# Mutating a minibinder against peptide deformylase

Target, peptide deformylase from the Parcubacteria group: MAKIYPIIKSKNPLLRKVSSEIEPAKFGSNLLKKLFLDMTATMYKKDGIGLAAPQISKNIRMVVINTAEGPICMINPVITKRSTTQELGEEGCLSVPGVFGQVNRYKSVDCQFIDENGQKNLIKANKMMARVIQHEIDHLDGILFIDKLEPGSKSSDRKTERPAVKK

Starting minibinder: MEELKRIRDELLKLLADPEFEERVRRALPKEEDRRDLYELMESLVDSLERVIAEGPEATDDKVNFNLHKFKFVMEQIDEALKNQ

The predicted pose of the binder on its target:
């Protein structure tokens, strides 16, 4: 059975560290495949669209992203190309519960990464996918979306703060 | 559209099946997890019925997210029961 990790919150200084790259010797390992499974389960349980390893107290460069085709694993992700244009969009974060706001992100990005099978991949992303990739890579660099809020856009609010008891 | 109707029908069968309920109880010992699964299944049925009735302008990404979540949970159930 997959493990559900607790989500650390914005006051925890681990979220401000730069996460370490995962060594190539570990690519495709059963350990990282298990972590992908556990991060996916944690993301689903918490109703997230993405999850970065620092949010579960692991200082490594690994993220999971919820997509319409299913969850994907990105190990050592690097943005290699960015659109010339950006757009504002609403973001929230499992580590900053109840807080939302507008963040300016590139409309599209190309992202290179290693998958759970140890294979090198490239994704060309736009819209929501591009936004989520940029958000999760920021976590690996110790950056929270609240650092990038458009002035005056912060809302703490009425959108659906989940009940104290999670379902 | 036929595939969506098949998925909705299978979900309805599982929701009414006492043998499925027993498998879920054995695989997911926490009541919260069992409740979350049944809520997901009911939400999926509601979403699929809306898409079937209204056509593709119903929200599709959320339906796909929940279908993959359901598939993931069912794989966890099957894995938990393999050694019994």
């Amino acid at each position: 059975m997959a493990k559900i990790y607790p989500i650390i919150k914005s006051k925890n200084p681990l979220l401000r560290k730069v996460s370490s790259e995962i060594e190539p010797a570990k690519f495709g390992s059963n350990l990282l495949k298990k972590l992908f499974l556990d991060m996916t389960a944690t993301m689903y349980k918490k109703d997230g669209i993405g999850l970065a390893a620092p949010q579960i107290s692991k200082n490594i460069r690994m993220v999971v992203i919820n997509t319409a085709e299913g969850p994907i694993c990105m190990i050592n992700p690097v943005i290699t190309k960015r659109s010339t244009t950006q757009e504002l969009g609403e973001e929230g974060c499992l580590s900053v519960p109840g807080v939302f706001g507008q963040v300016n992100r590139y409309k599209s990005v190309d992202c290179q990464f290693i998958d759970e099978n140890g294979q090198k991949n490239l994704i060309k992303a736009n819209k929501m996918m591009a936004r989520v990739i940029q958000h999760e890579i920021d976590h690996l660099d110790g950056i929270l979306f609240i650092d990038k809020l458009e002035p005056g856009s912060k809302s703490s609010d009425r959108k659906t703060e989940r009940p104290a008891v999670k379902k | 559209m036929e595939e969506l109707k098949r998925i909705r029908d299978e979900l309805l069968k599982l929701l009414a099946d006492p043998e499925f309920e027993e498998r879920v109880r054995r695989a997911l010992p926490k009541e919260e997890d069992r409740r979350d699964l049944y809520e997901l299944m009911e939400s999926l049925v509601d979403s699929l019925e809306r898409v079937i009735a209204e056509g593709p302008e119903a929200t599709d990404d959320k339906v796909n997210f929940n279908l993959h979540k359901f598939k993931f949970v069912m794989e966890q159930i099957d894995e938990a029961l393999k050694n019994q």

Every structure here is a model, and every statement about binding is a prediction drawn from it rather than a measurement.

## Helix 1 and the surface around target Y44 and K45

E10→I in binder helix 1 is predicted to bind on par with the incumbent, the starting design. Neither glutamate nor isoleucine keeps in touch with the target, which probably explains why trading charge for hydrophobicity matters so little. The mutation is not kept.

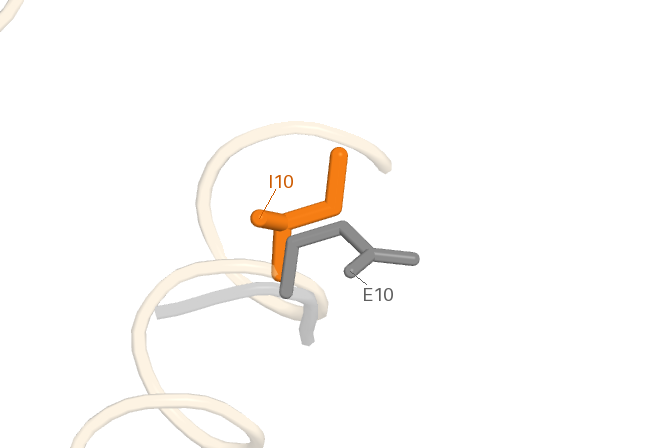
Binder E10→I, with no target residue near enough to draw; close-ups show old side chains in gray, new ones in orange and target residues in blue. Throughout, dashed lines are the polar contacts of just the one model drawn; the text follows the consensus of the predictions, so the two can differ.

The next variant combines A27→Y in helix 2, E32→Y in helix 3 and H68→T in helix 4, and the computed result is a large loss relative to the incumbent. Binder Y32 gives up a salt bridge to target K45 and only grazes I4 and A41, while Y27 makes no lasting contact. Binder H68 hydrogen-bonded to the backbone of target A68 and E69; the shorter threonine bonds to Y44 and N66 instead. Binder D33 and Q76 lose their contacts too, and new ones from P29 and E31 apparently fail to compensate. No single mutation can be blamed.

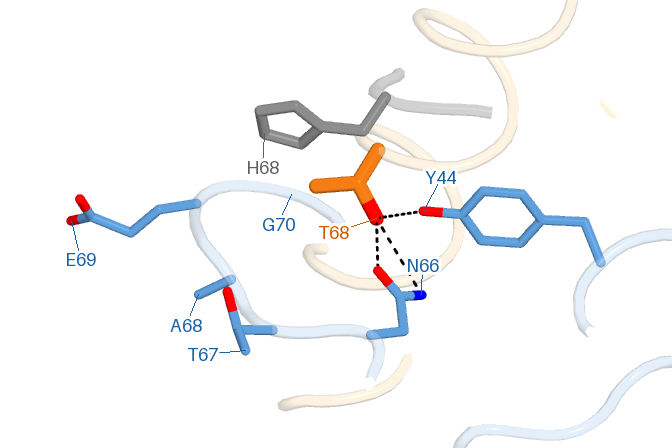
Binder H68→T with target Y44, N66 and the T67–G70 loop.

With the incumbent as baseline, E39→V in helix 3 plus F72→V and A80→Q in helix 4 sharply lowers predicted affinity. The variant has no reliable modelled placement. Binder E39 was not engaged, A80 rested against target M1, and F72 covered target L37, T40, A41 and Y44. Valine is probably too small for that largely nonpolar patch, though its effect is not isolated.

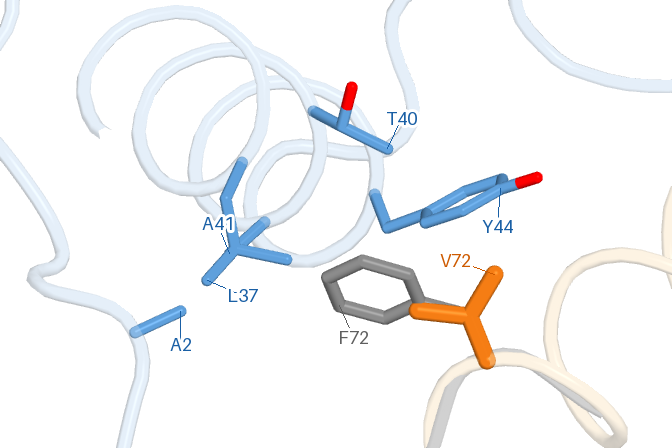
Binder F72→V laid onto the earlier pose, with target A2, L37, T40, A41 and Y44.

E32→D in helix 3 leaves predicted binding about as it is. The shorter acid no longer reaches target K45, so that salt bridge seems dispensable, perhaps because binder D33 and D36 also pair with the lysine. The incumbent stays.

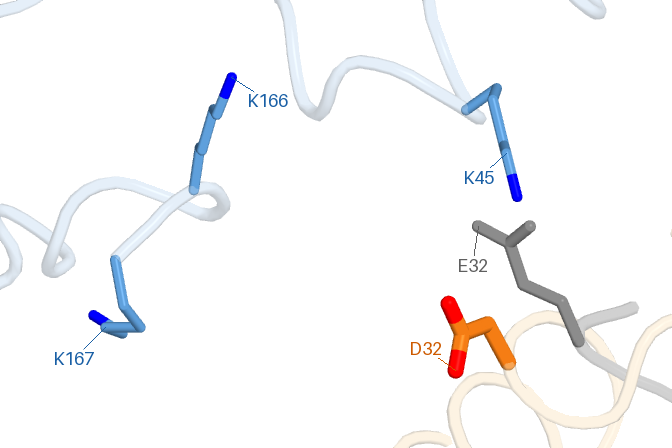
Binder E32→D with target K45, K166 and K167.

The modelled affinity of E39→Q, also in helix 3, comes out about even with the incumbent. Neither the acid nor its neutral amide holds a target contact in this pose, and the mutation is dropped.

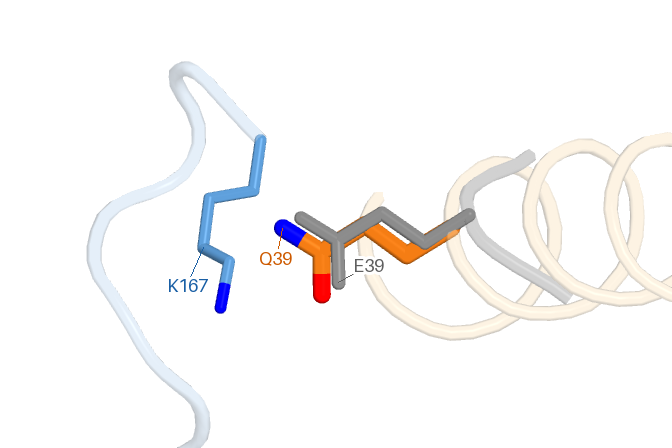
Binder E39→Q with target K167.

Judged against the incumbent, D36→G and E39→Q in helix 3 with K69→I in helix 4 confer greatly diminished predicted binding. No trustworthy complex emerges. Since E39→Q alone is neutral, suspicion falls on the other two. Glycine removes binder D36's salt bridge to target K45 and may loosen the helix. Isoleucine can supply neither binder K69's salt bridge to target D47 nor its hydrogen bond to the Y44 backbone.

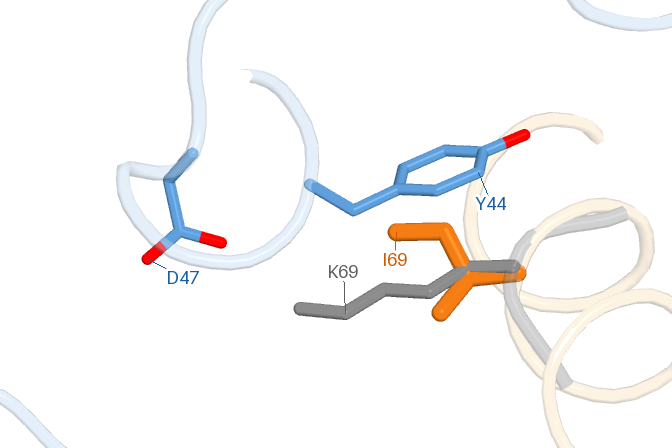
Binder K69→I laid onto the earlier pose, with target Y44 and D47.

## The binder's framework and the face of helix 4

I7→K in helix 1, T59→S in a loop and L67→I in helix 4 together make a likely better binder than the incumbent. None of these positions engages the target before or after, yet the pose shifts. The salt bridges from binder E32, D33 and D36 to target K45 disappear. Binder D36 now lies against target I4, L37 against M1, and E39 against K45. The effect appears indirect and cannot be assigned to one mutation. All three carry forward in the new incumbent.

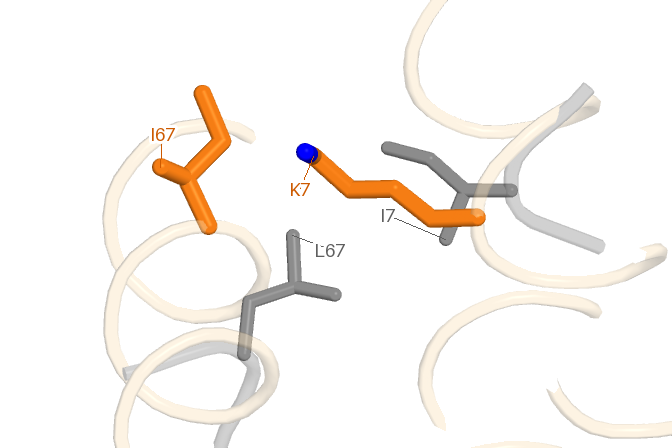
Binder I7→K and L67→I, with the old binder laid onto the new pose and no target residue near enough to draw.

For L44→A in binder helix 3, the predicted result is a gain over the incumbent. This position also stays clear of the target, but binder F65 moves from target T67 and A68 to Y44, D47 and G48. The smaller alanine may let the helices settle so that the phenyl ring finds a better seat. This variant becomes the incumbent.

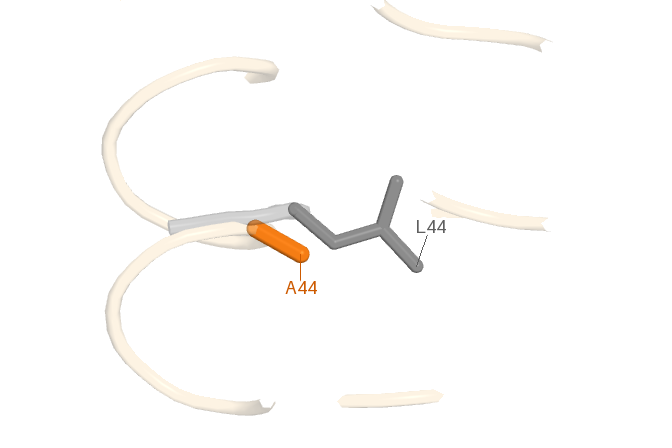
Binder L44→A, with no target residue near enough to draw.

Against that baseline, L28→F in a loop with F65→I and F72→L in helix 4 lowers predicted affinity. Binder residue 28 touches target M1 either way. Binder I65 retains target N66 and adds T67, but loses the ring's contacts with Y44, D47, G48 and I49. Binder L72 stays on its patch, trading target A41 for L37. Smaller aliphatic side chains plausibly cover these surfaces less well than flat rings, though the mutations are not separated. The incumbent holds.

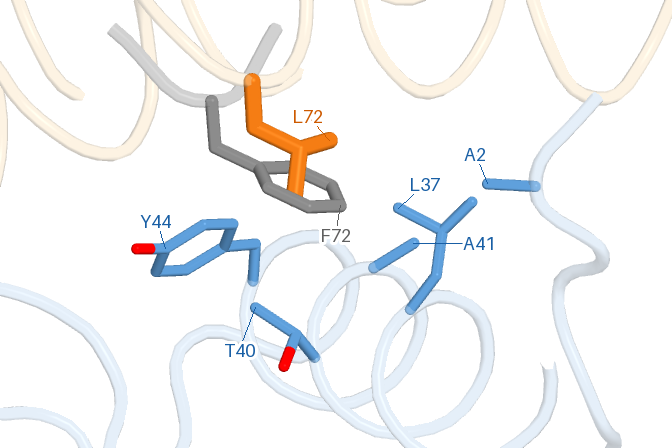
Binder F72→L with target A2, L37, T40, A41 and Y44.

K62→Y in helix 4 is predicted to weaken binding. Neither side chain has a persistent target contact, but binder F65 slides off target Y44, D47 and G48 and back to T67 and A68, adding a backbone hydrogen bond with N66. This largely reverses the move seen with L44→A, suggesting that the ring's seat matters. The mutation is discarded.

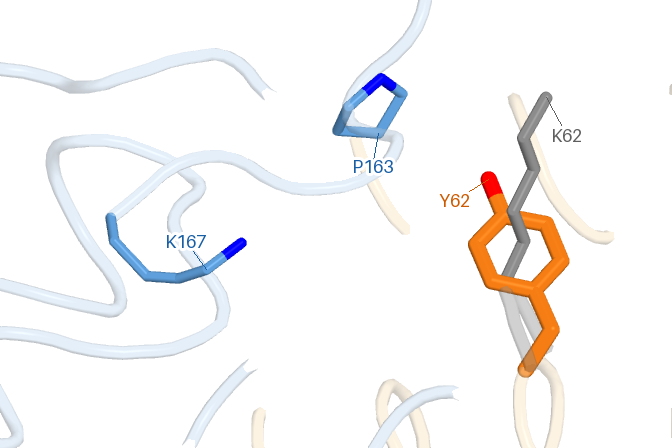
Binder K62→Y with target P163 and K167.

## The target's N-terminus, D47 and the Y44 patch

The computed affinity of D36→Y, L40→Y and R50→M, all in helix 3, comes out far behind the incumbent. Binder Y36 still touches target I4 but loses the aspartate's hydrogen bond to its backbone. Binder Y40 leaves target K45 and reaches toward M1, A2 and I4, bonding to the A2 backbone while binder Q76 loses its own bond there. Neutral M50 cannot keep the salt bridge to target D47. The added aromatic contact seems a poor exchange for these polar interactions.

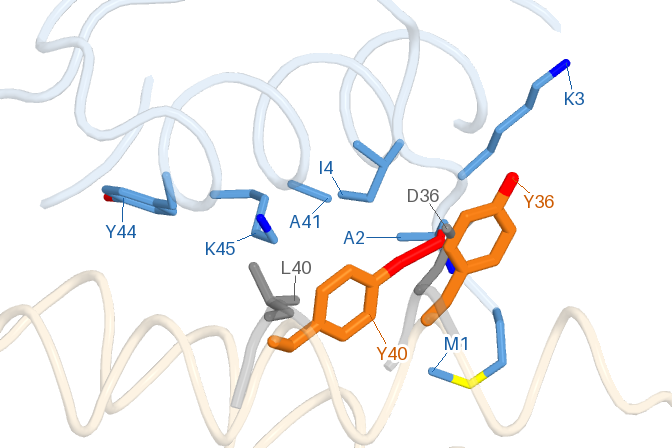
Binder L40→Y and D36→Y with target M1–I4, A41, Y44 and K45.

Judged against the incumbent, E39→Q in helix 3 with K62→R and F72→R in helix 4 confers much poorer predicted binding. The model finds no convincing arrangement. Binder K62 had no target partner, and E39 now borders target K45, so its earlier tolerance of glutamine may not apply. The likeliest cause is replacing binder F72, which covers target T40, A41 and Y44, with a charged side chain.

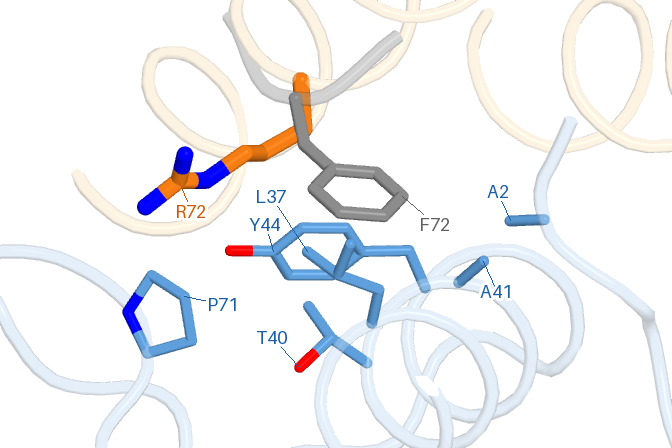
Binder F72→R with target A2, L37, T40, A41, Y44 and P71.

K69→E in helix 4 gives a likely far poorer binder than the incumbent. The glutamate still leans on target Y44, but the hydrogen bond to that residue's backbone and the salt bridge to target D47 are gone. Binder S43 also loses its bond to the target K45 backbone, and F65 leaves Y44. Together with the earlier variant containing K69→I, this suggests that the site wants a positively charged hydrogen-bond donor.

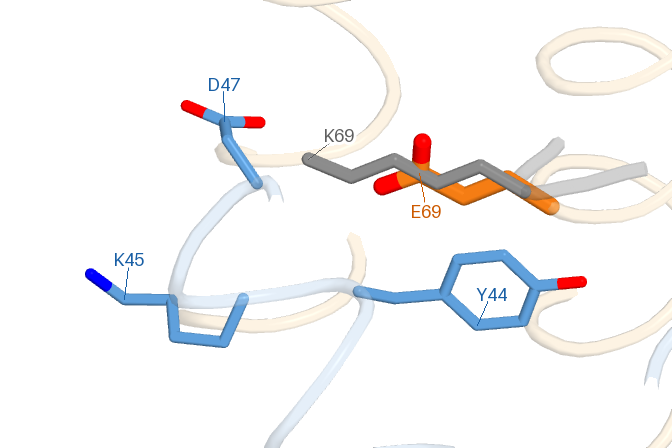
Binder K69→E with target Y44, K45 and D47.

The variant with D33→V, E39→M and S47→D in helix 3 shows a predicted loss relative to the incumbent. Binder V33 sits more firmly against target M1, and M39 maintains contact with K45. However, the binder's new aspartate lies close to target D47, which the serine only brushed. Binder R50 loses its salt bridge to that acid, and S43 lets go of target K45. Charge repulsion is a reasonable, though unisolated, explanation.

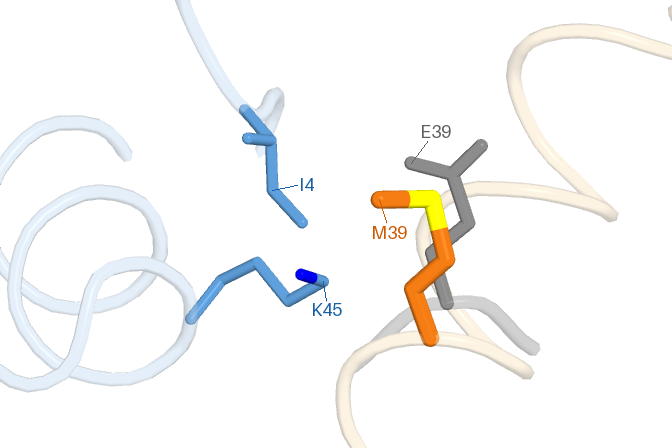
Binder E39→M with target I4 and K45.

With the incumbent as baseline, L40→K in helix 3 plus K62→L and F72→H in helix 4 steeply lowers predicted affinity. No dependable binding mode is found. Binder L40 lay against target A41 and K45, where a lysine would probably meet a like charge, and histidine is smaller and more polar than F72. Either could contribute, as could the change at position 62, which was outside the interface.

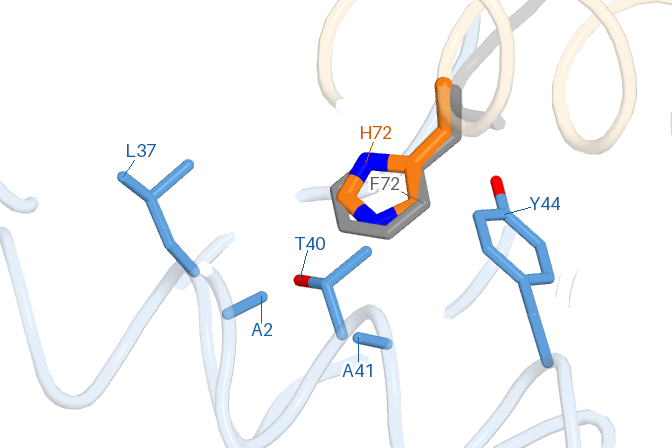
Binder F72→H with target A2, L37, T40, A41 and Y44.

F72→R alone, in helix 4, is predicted to weaken binding drastically. Again the complex cannot be modelled with confidence, so this mutation is enough to account for the earlier variant containing it. The patch formed by target T40, A41 and Y44 suits a phenyl ring and offers no acid to offset a buried arginine.

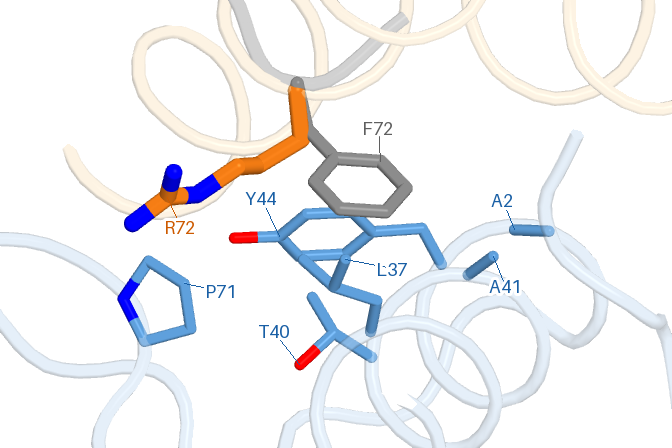
Binder F72→R as a single mutation, with target A2, L37, T40, A41, Y44 and P71.

## What the target wants

The best design carries I7→K, L44→A, T59→S and L67→I. Its interface is modelled with confidence, and it is predicted to bind far better than the start.

Final minibinder: MEELKRKRDELLKLLADPEFEERVRRALPKEEDRRDLYELMESAVDSLERVIAEGPEASDDKVNFNIHKFKFVMEQIDEALKNQ

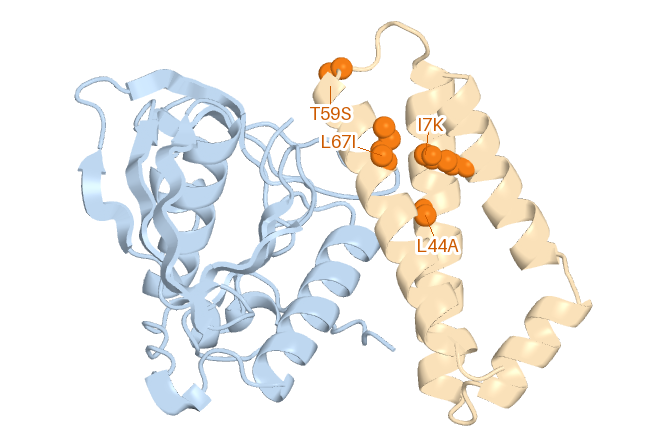
The final complex, with the target in pale blue, the binder in pale orange and side chains that differ from the start as orange spheres.

The predictions favor a helix 4 that surrounds target Y44, with phenylalanine at binder 72 over T40 and A41, another at 65 beside D47–I49, and lysine at 69 reaching D47 and the Y44 backbone. Binder N64 and H68 hydrogen-bond to the backbone of the target's A68–G70 loop, and Q76 to that of A2.

Along helix 3, the favored design has nonpolar L40 against target A41 and K45, backbone hydrogen bonds from D36 to target I4 and from S43 to K45, and positive R50 paired with target D47. Binder L28 and L37 cover target M1. Most of these roles rest on modelled contacts or combined mutations; single mutations directly support K69 and F72.

The predictions disfavor acids near target D47, charge at binder 72 and, less certainly, smaller side chains at 65 or 72. The original salt bridges to target K45 appear expendable. Positions away from the target deserve attention too: alanine at binder 44 is favored and tyrosine at 62 is not, apparently through their effect on how the contacting residues sit.